Engineer: The target is a resolvase HTH domain-containing protein from Arcobacteraceae: MATRQAHARKMTNQRIKKTKEKIFSCIKGMFAFEYQDSKGNWLISKIAKDTGTSRTTVYKYLKEIK

The starting binder is an antibody Fv: VH: QVQLQESGPGLVKPSETLSLTCTVSGGSSSGTRVFWGWIRQPPGKGLEWIGSIDDDGIIYYNPSLKSRVTISVDTSKNQFSLKMNSMTAADTAVYYCARHDFIFDDLGRLTDDVGFAYWGQGTLVTVSS VL: QSALTQPPSVSGAPGQRVAISCTGSSASIGKKVPVHWYQQLPRTAPKLLIYGGSNRPSGVPDRFSGSQSGTSASLVITGLQPEDEADYFCQSRDTALRALVFGTGTKVTVL

Folding the sequences together gives this model.
Amino acid sequence: MATRQAHARKMTNQRIKKTKEKIFSCIKGMFAFEYQDSKGNWLISKIAKDTGTSRTTVYKYLKEIK
Amino acid sequence: QVQLQESGPGLVKPSETLSLTCTVSGGSSSGTRVFWGWIRQPPGKGLEWIGSIDDDGIIYYNPSLKSRVTISVDTSKNQFSLKMNSMTAADTAVYYCARHDFIFDDLGRLTDDVGFAYWGQGTLVTVSS
Amino acid sequence: QSALTQPPSVSGAPGQRVAISCTGSSASIGKKVPVHWYQQLPRTAPKLLIYGGSNRPSGVPDRFSGSQSGTSASLVITGLQPEDEADYFCQSRDTALRALVFGTGTKVTVL
């Protein structure tokens, strides 16, 4: 019981870390210019599509970098 | 003032793994995003980006080298490292570490790409029997 | 191609103007990705000369200028001096490869 719950939490934490890394590579990474329009606004739908996440998840991480 | 210095063996046997370390000293960079990079230059030839690591630990690899390259950081020693396995004569080059800066404004927007403003002096790595 | 294309060499007499082209693709310079330029003197590390297409770092003489348009960039040296004899590399990001890419390099010779 406890060992299976610990394994499940580890797998969930690994997925969150991977999701954060994917989104950060788009908004804080070397290719961040390609996720901004000419006015500097974030291309939210492009980030979500390229990272395999939702627009809501992208907005969540955008709040973290401010 | 930022200083970078490469260290590691100058000779590597074919099929073995290259291991290099870059020691960083001086200068903080408040207000910038910093990427620590490895770049190589075969004698008499051009520059090739190998990969970079950012302050969040996210690693970017040249796709042509990704299968044999590992980049890591040791924050306790102000160092970042390169390992490249399966070395061949074609990998003989001067290896540089360098720092690439990006500037973001208060709204989180990327405003400037500054390029590689800081370079180590380079270390020659020869792959030979 | 992973490299940006530059002429292998250009030359000029002291005081003259030389220009170095840097040609990329629609995935690199054509996406308005900034182009940087580096000067490399013999047996030394590259030195940042121009960043962001046209900006000079502190200490770089104003006879060096950069521009970019379309899929190309250009470095211009006016008032050419003997100490400008070096290799010059452009550099950008390739958004399709998701890689940093350097130019093939140009040797500038002062006659």
């Amino acid at each position: 019981m406890a060992t299976r719950q610990a394994h499940a939490r580890k797998m969930t934490n690994q997925r969150i870390k991977k999701t954060k890394e994917k989104i950060f590579s788009c908004i804080k990474g070397m290719f961040a210019f390609e996720y901004q329009d000419s006015k500097g606004n974030w291309l939210i739908s492009k980030i979500a599509k390229d990272t395999g996440t939702s627009r809501t998840t992208v907005y969540k991480y955008l709040k973290e970098i401010k | 003032q930022v200083q970078l210095q490469e260290s590691g063996p100058g000779l590597v046997k074919p099929s073995e793994t290259l291991s290099l370390t870059c020691t960083v000293s001086g200068g903080s960079s408040s207000g910038t995003r910093v990427f620590w990079g490895w770049i190589r230059q075969p004698p008499g030839k051009g520059l090739e980006w190998i990969g970079s690591i950012d302050d969040d630990g996210i690693i970017y690899y040249n796709p042509s080298l990704k299968s044999r390259v590992t980049i890591s950081v040791d924050t306790s020693k102000n160092q970042f490292s390169l390992k490249m396995n399966s070395m061949t004569a074609a990998d003989t080059a001067v290896y540089y570490c360098a720092r690439h800066d990006f500037i973001f404004d208060d709204l989180g927007r990327l405003t400037d790409d500054v390029g590689f403003a800081y370079w180590g002096q380079g270390t020659l790595v020869t792959v030979s029997s | 191609q992973s490299a940006l294309t530059q002429p292998p060499s250009v030359s000029g007499a002291p005081g003259q103007r030389v220009a170095i082209s840097c040609t990329g693709s629609s995935a690199s310079i054509g996406k308005k990705v900034p182009v940087h330029w580096y000067q490399q003197l013999p047996r030394t590390a590259p030195k940042l000369l121009i960043y962001g297409g046209s900006n000079r770092p502190s200490g770089v003489p104003d006879r060096f200028s950069g521009s970019q348009s379309g899929t190309s960039a250009s470095l211009v040296i006016t008032g050419l001096q003997p100490e400008d004899e070096a290799d010059y590399f452009c550099q950008s990001r390739d958004t399709a490869l998701r890689a940093l890419v350097f130019g093939t390099g140009t040797k500038v010779t002062v006659l």

Where does it sit?

Analyst: Over the target's G29, M30 and F31 loop and the flanking helical residues K28, F33 and E34. Binder residues carry HC or LC for heavy or light chain, target residues have no prefix, and numbering is sequential along each chain. All structures and binding effects here are predictions, so experiments might disagree.

Engineer: Verdict on HC R33T + HC G108V + LC A99F? HC R33 hydrogen-bonds to the K28 backbone, HC G108 grazes W42 and I65, and LC A99 grazes F31.

Analyst: Strongly detrimental, by prediction. No reliable pose emerges, so the cause stays open and the starting design remains the baseline.

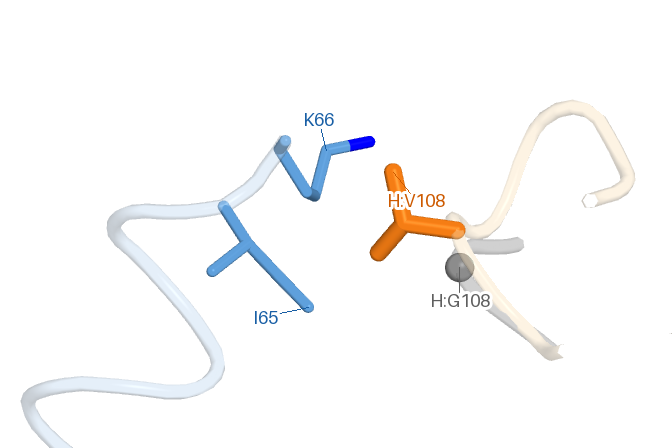
HC G108V near I65 and K66, with the old residue gray, the new orange and the target's blue. In every panel, a dashed line is a polar contact in that particular model; some don't hold up in repeat predictions, and the text doesn't count them.

Engineer: Tell me what HC D56V + LC L100R does to affinity. HC D56 forms a salt bridge with K28, and LC L100 rests against M30.

Analyst: It sharply lowers predicted affinity, leaving no dependable pose. Removing a charge pair and placing a charge beside a greasy methionine could both contribute.

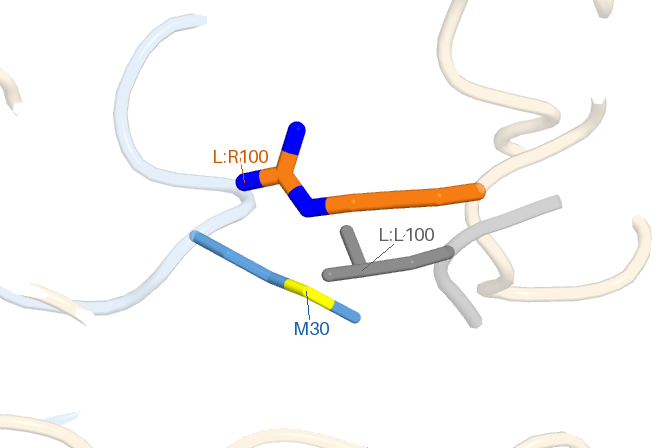
LC L100R beside the target's M30.

Engineer: Would you expect HC G108D + LC L100F to destabilise the complex? These again replace the glycine near I65 and the leucine on M30.

Analyst: Yes, it is likely destabilised. The pose is too uncertain to read contacts from, though both replacements are larger and might crowd the site.

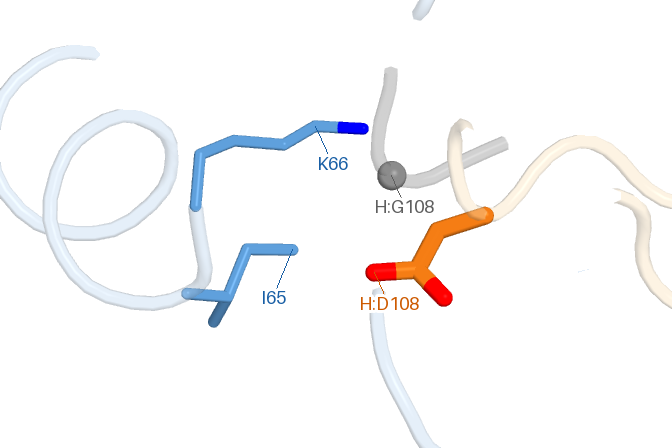
HC G108D near the target's I65 and K66.

Engineer: I'm thinking about HC I103L + HC F104I + LC R93L. HC I103 has no stable contact, and HC F104 lies on K28 and A32. LC R93 hydrogen-bonds to the M30 backbone, touches F31 and pairs with E34. Worth it?

Analyst: Probably, yes. A gain in binding is predicted, and this becomes the baseline. LC L93 nestles against M30 and F31, while neither new HC residue holds a contact. Leucine in CDR-L3 may suit that hydrophobic patch better than arginine, but it isn't tested alone.

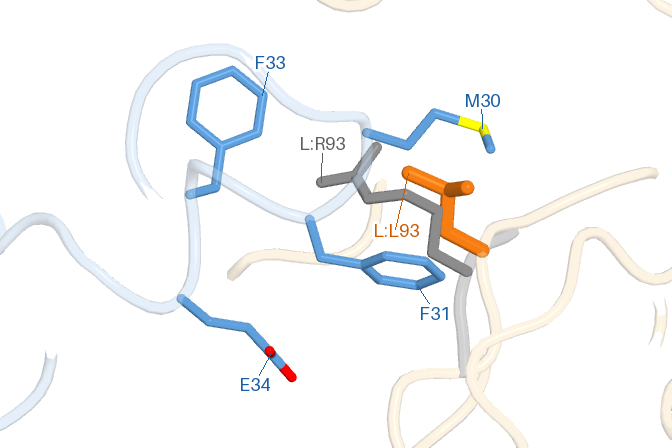
LC R93L with the target's M30, F31, F33 and E34.

Engineer: Is HC L107S + HC T111I an improvement over that baseline? These CDR-H3 residues just brush I65 and F33, respectively.

Analyst: No, it's predicted to be on par, so it isn't kept. Serine skims I65 and K66, and isoleucine skims F33. Such marginal contacts probably count for little.

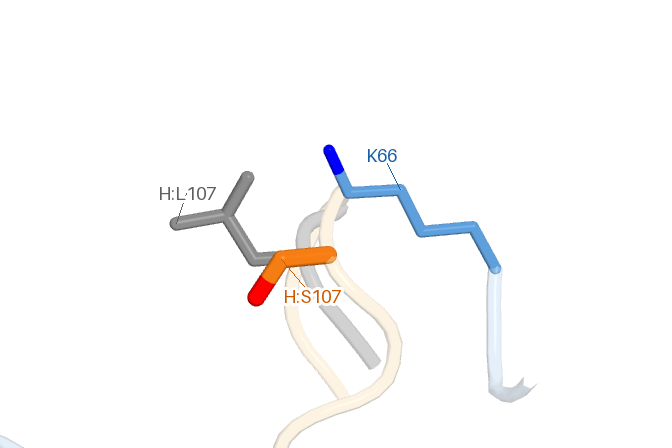
HC L107S near the target's K66.

Engineer: Verdict on HC F102E + HC G108F? HC F102 lies against M30 and F33, while HC G108 only just reaches I65.

Analyst: Detrimental in the prediction. The new phenylalanine meets K28 and I65, but the glutamate merely grazes G29 and M30, and HC D56 loses its salt bridge to K28. Trading an aromatic ring for a charge at the hydrophobic centre may cost more than the added packing repays.

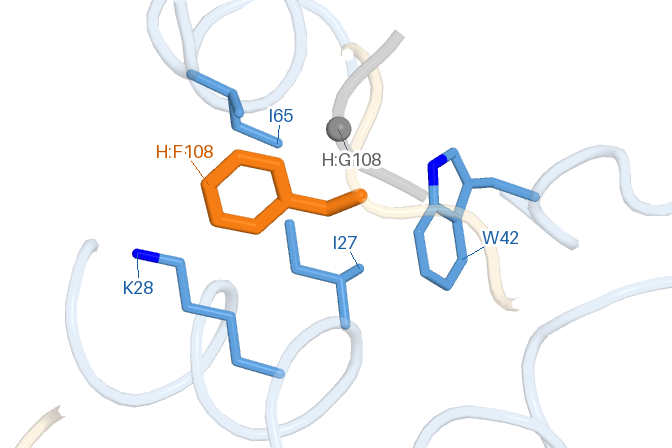
HC G108F among the target's I27, K28, W42 and I65.

Engineer: What does HC S28A + HC T111I do to affinity? HC S28, in CDR-H1, has no lasting contact, and HC T111 brushes F33.

Analyst: It raises predicted affinity, and both are carried forward. Neither new residue holds the target, but HC Y60 gains a hydrogen bond to the M30 backbone and packing against F31, and HC I58 reaches K28. The effect looks indirect, and neither substitution can take sole credit.

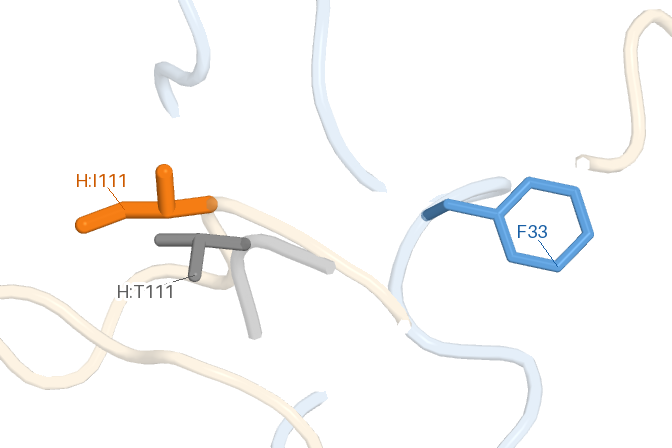
HC T111I near the target's F33.

Engineer: Would you expect HC I58Y + HC F102L to destabilise the complex? HC I58, in CDR-H2, touches F24 and K28, and HC F102 touches M30.

Analyst: No, stability likely stays the same, and so does the baseline. The tyrosine shifts to S25 and the leucine only grazes G29. New LC contacts with M30 and F33 may compensate.

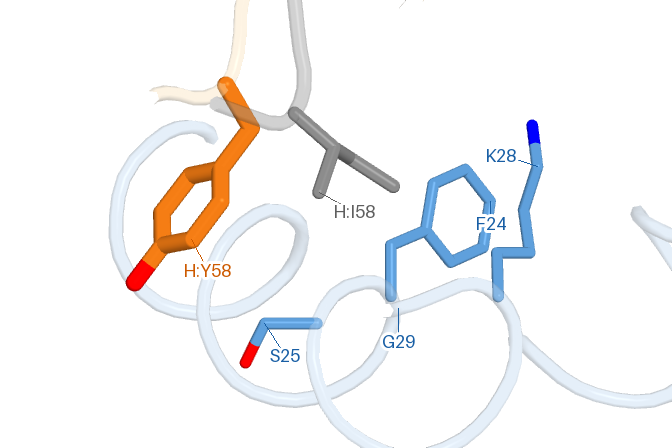
HC I58Y with the target's F24, S25, K28 and G29.

Engineer: Is reverting with HC A28S + LC L93R worth it? HC A28 holds no contact, and LC L93 sits against M30 and F31.

Analyst: Probably not; binding is predicted to fall. The arginine touches F31 and regains its hydrogen bond to the M30 backbone, but not the E34 salt bridge, while LC T95 loses F31 and F33. That fits a preference for leucine, although the serine could also matter.

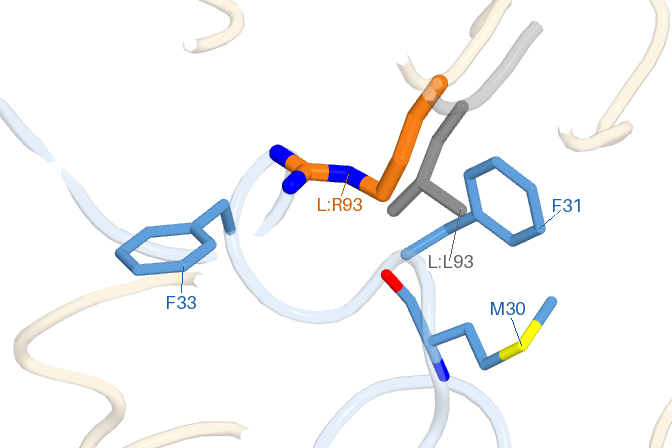
LC L93R with the target's M30, F31 and F33.

Engineer: Does HC D106Y + HC L107Y + LC R98M improve on the baseline? HC D106 skims K66, HC L107 skims I65 and K66, and LC R98 lies on F31 while pairing with E34.

Analyst: No, it's a predicted step backward. Methionine keeps F31 but cannot form the salt bridge, though LC K31 picks one up with E34. The tyrosines add no firm contact, and hydrogen bonds from HC Y60 to M30 and HC R109 to N41 disappear, which may explain the drop.

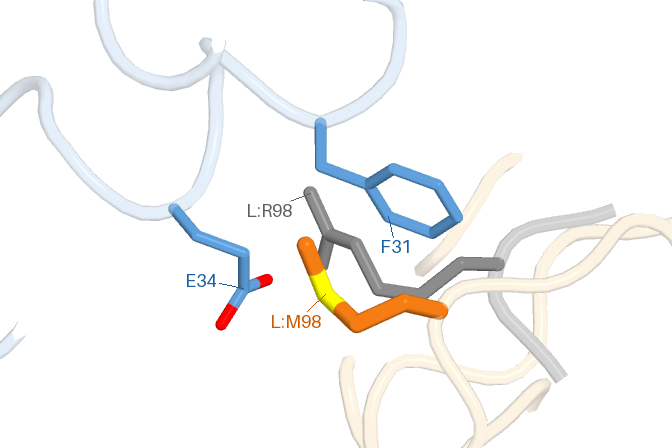
LC R98M beside the target's F31 and E34.

Engineer: Verdict on HC I58N + HC H100F + LC T95F? HC I58 contacts F24 and K28, HC H100 brushes M30, and LC T95 meets F31, F33 and E34.

Analyst: Detrimental, as modelled. Neither new HC residue keeps a contact, and LC F95 retains F31 and E34 but misses F33. Lost packing on both sides of the target loop is a plausible cause.

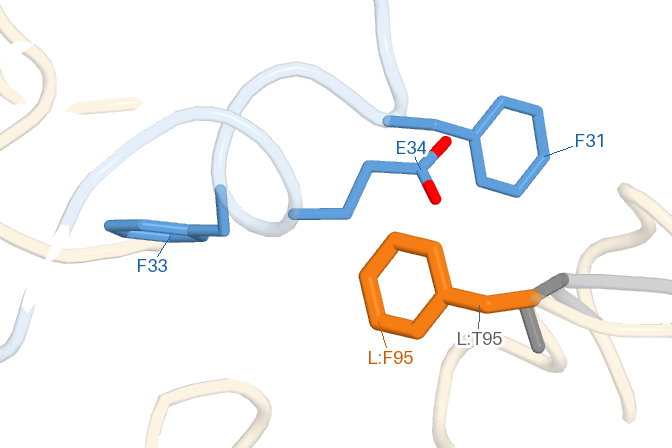
LC T95F with the target's F31, F33 and E34.

Engineer: Tell me what HC H100L + LC R98Y does to affinity. The histidine grazes M30, and the arginine holds F31 and E34.

Analyst: It leaves predicted affinity about unchanged, so the baseline stands. Leucine settles onto M30, and tyrosine keeps F31 without the E34 salt bridge. Either the changes offset each other or that bridge contributes little.

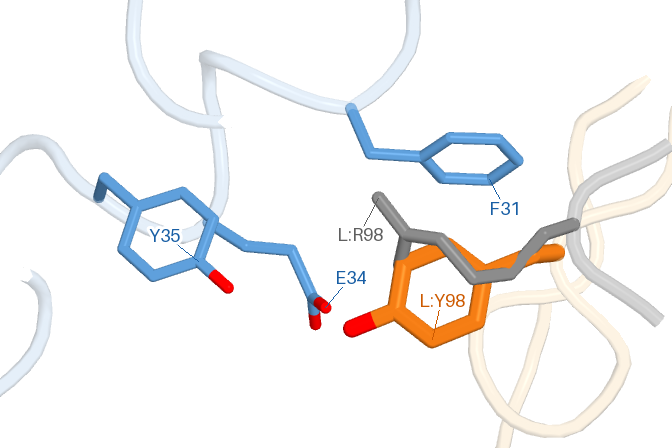
LC R98Y with the target's F31, E34 and Y35.

Engineer: Would HC V34D + HC L107S + HC L110V destabilise the complex? HC V34 has no regular contact, HC L107 skims I65 and K66, and HC L110 presses on F33 while its backbone hydrogen-bonds to Q36.

Analyst: Yes, that is the prediction. HC V110 keeps the backbone bond but loses F33, perhaps because valine is shorter. HC I58 and HC Y60 also lose contacts, so the aspartate might be disturbing the antibody's own packing.

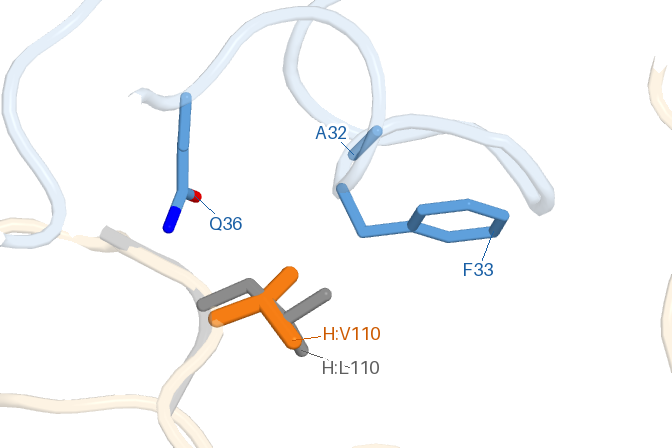
HC L110V with the target's A32, F33 and Q36.

Engineer: I'm thinking about HC G31R + LC L100A. Neither position keeps a target contact in this baseline. Worth it?

Analyst: Probably, yes. Binding is predicted to rise, and this variant becomes the baseline. Neither new residue engages the target, and some packing elsewhere is lost, including framework HC W49 on M30. The contacts don't explain the gain.

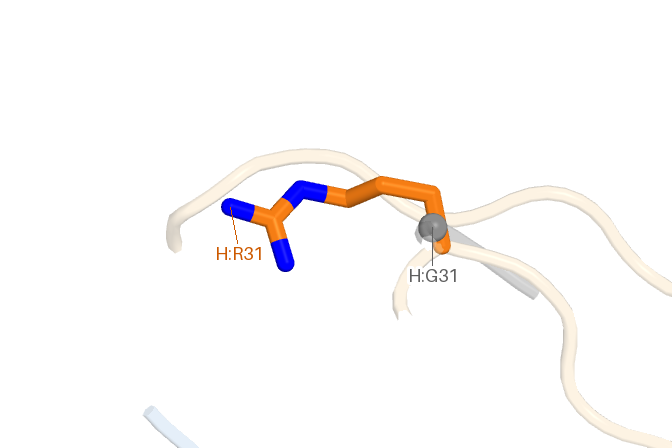
HC G31R, with no target residue near enough to show.

Engineer: Is HC I58V + HC G108P an improvement? HC I58 leans on K28, and HC G108 grazes W42 and I65.

Analyst: No, predicted binding steps backward. Valine loses K28, proline still only grazes its neighbours, and the nearby contacts of HC L107 with K66 and HC R109 with N41 vanish. Valine's shorter reach or a stiffened CDR-H3 could be responsible.

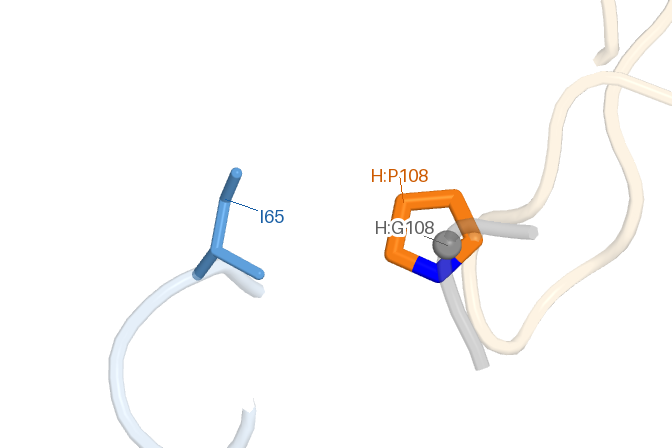
HC G108P near the target's I65.

Engineer: Verdict on LC K31I + LC R98M? LC K31, in CDR-L1, brushes F33, and LC R98 still touches F31 and pairs with E34.

Analyst: Neutral by prediction, and not kept. Isoleucine makes no stable contact, while methionine stays on F31. This again suggests that the salt bridge from LC R98 is dispensable.

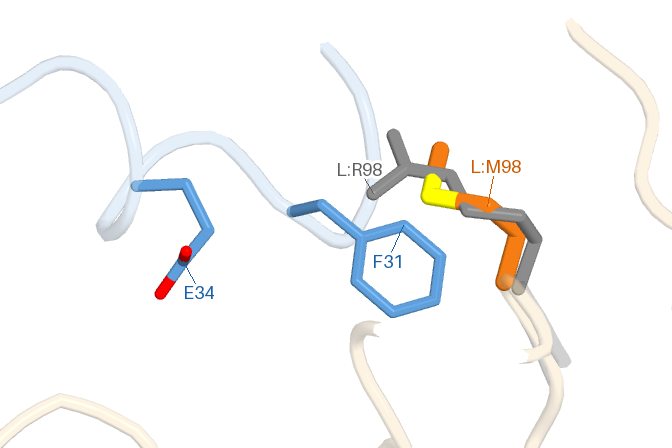
LC R98M with the target's F31 and E34.

Engineer: Which design comes out best?

Analyst: The one carrying HC S28A + HC G31R + HC I103L + HC F104I + HC T111I + LC R93L + LC L100A. Its interface is confidently modelled, and it is predicted to bind far better than the start: VH: QVQLQESGPGLVKPSETLSLTCTVSGGASSRTRVFWGWIRQPPGKGLEWIGSIDDDGIIYYNPSLKSRVTISVDTSKNQFSLKMNSMTAADTAVYYCARHDFLIDDLGRLIDDVGFAYWGQGTLVTVSS VL: QSALTQPPSVSGAPGQRVAISCTGSSASIGKKVPVHWYQQLPRTAPKLLIYGGSNRPSGVPDRFSGSQSGTSASLVITGLQPEDEADYFCQSLDTALRAAVFGTGTKVTVL

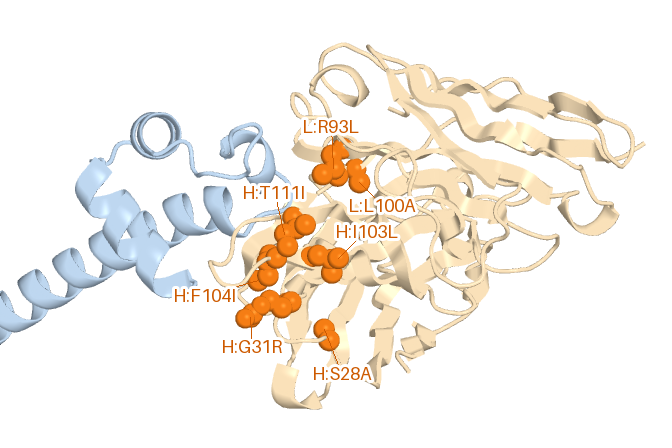
The final complex, with the target pale blue, the binder pale orange and the substituted side chains as orange spheres.

Engineer: So what does this target want from a binder?

Analyst: The predictions favor aromatic and aliphatic side chains around its central loop: HC F35, HC Y60, HC F102 and LC L93 cover M30, with HC Y60 and LC L93 also on F31. F33 takes HC L110, LC V33 and the compact LC T95. LC position 98 appears to accept arginine, methionine or tyrosine against F31.

Around that core, they favor acidic HC D56 and hydrophobic HC I58 at K28, plus hydrogen bonds from HC R33 to the I27 backbone, HC Y60 to the M30 backbone, HC R109 to N41 and the HC L110 backbone to Q36.

They argue against new charges beside M30, shortening HC I58 or HC L110, and replacing HC G108, where every variant fares worse. Since substitutions always come in groups, each of these preferences remains an inference.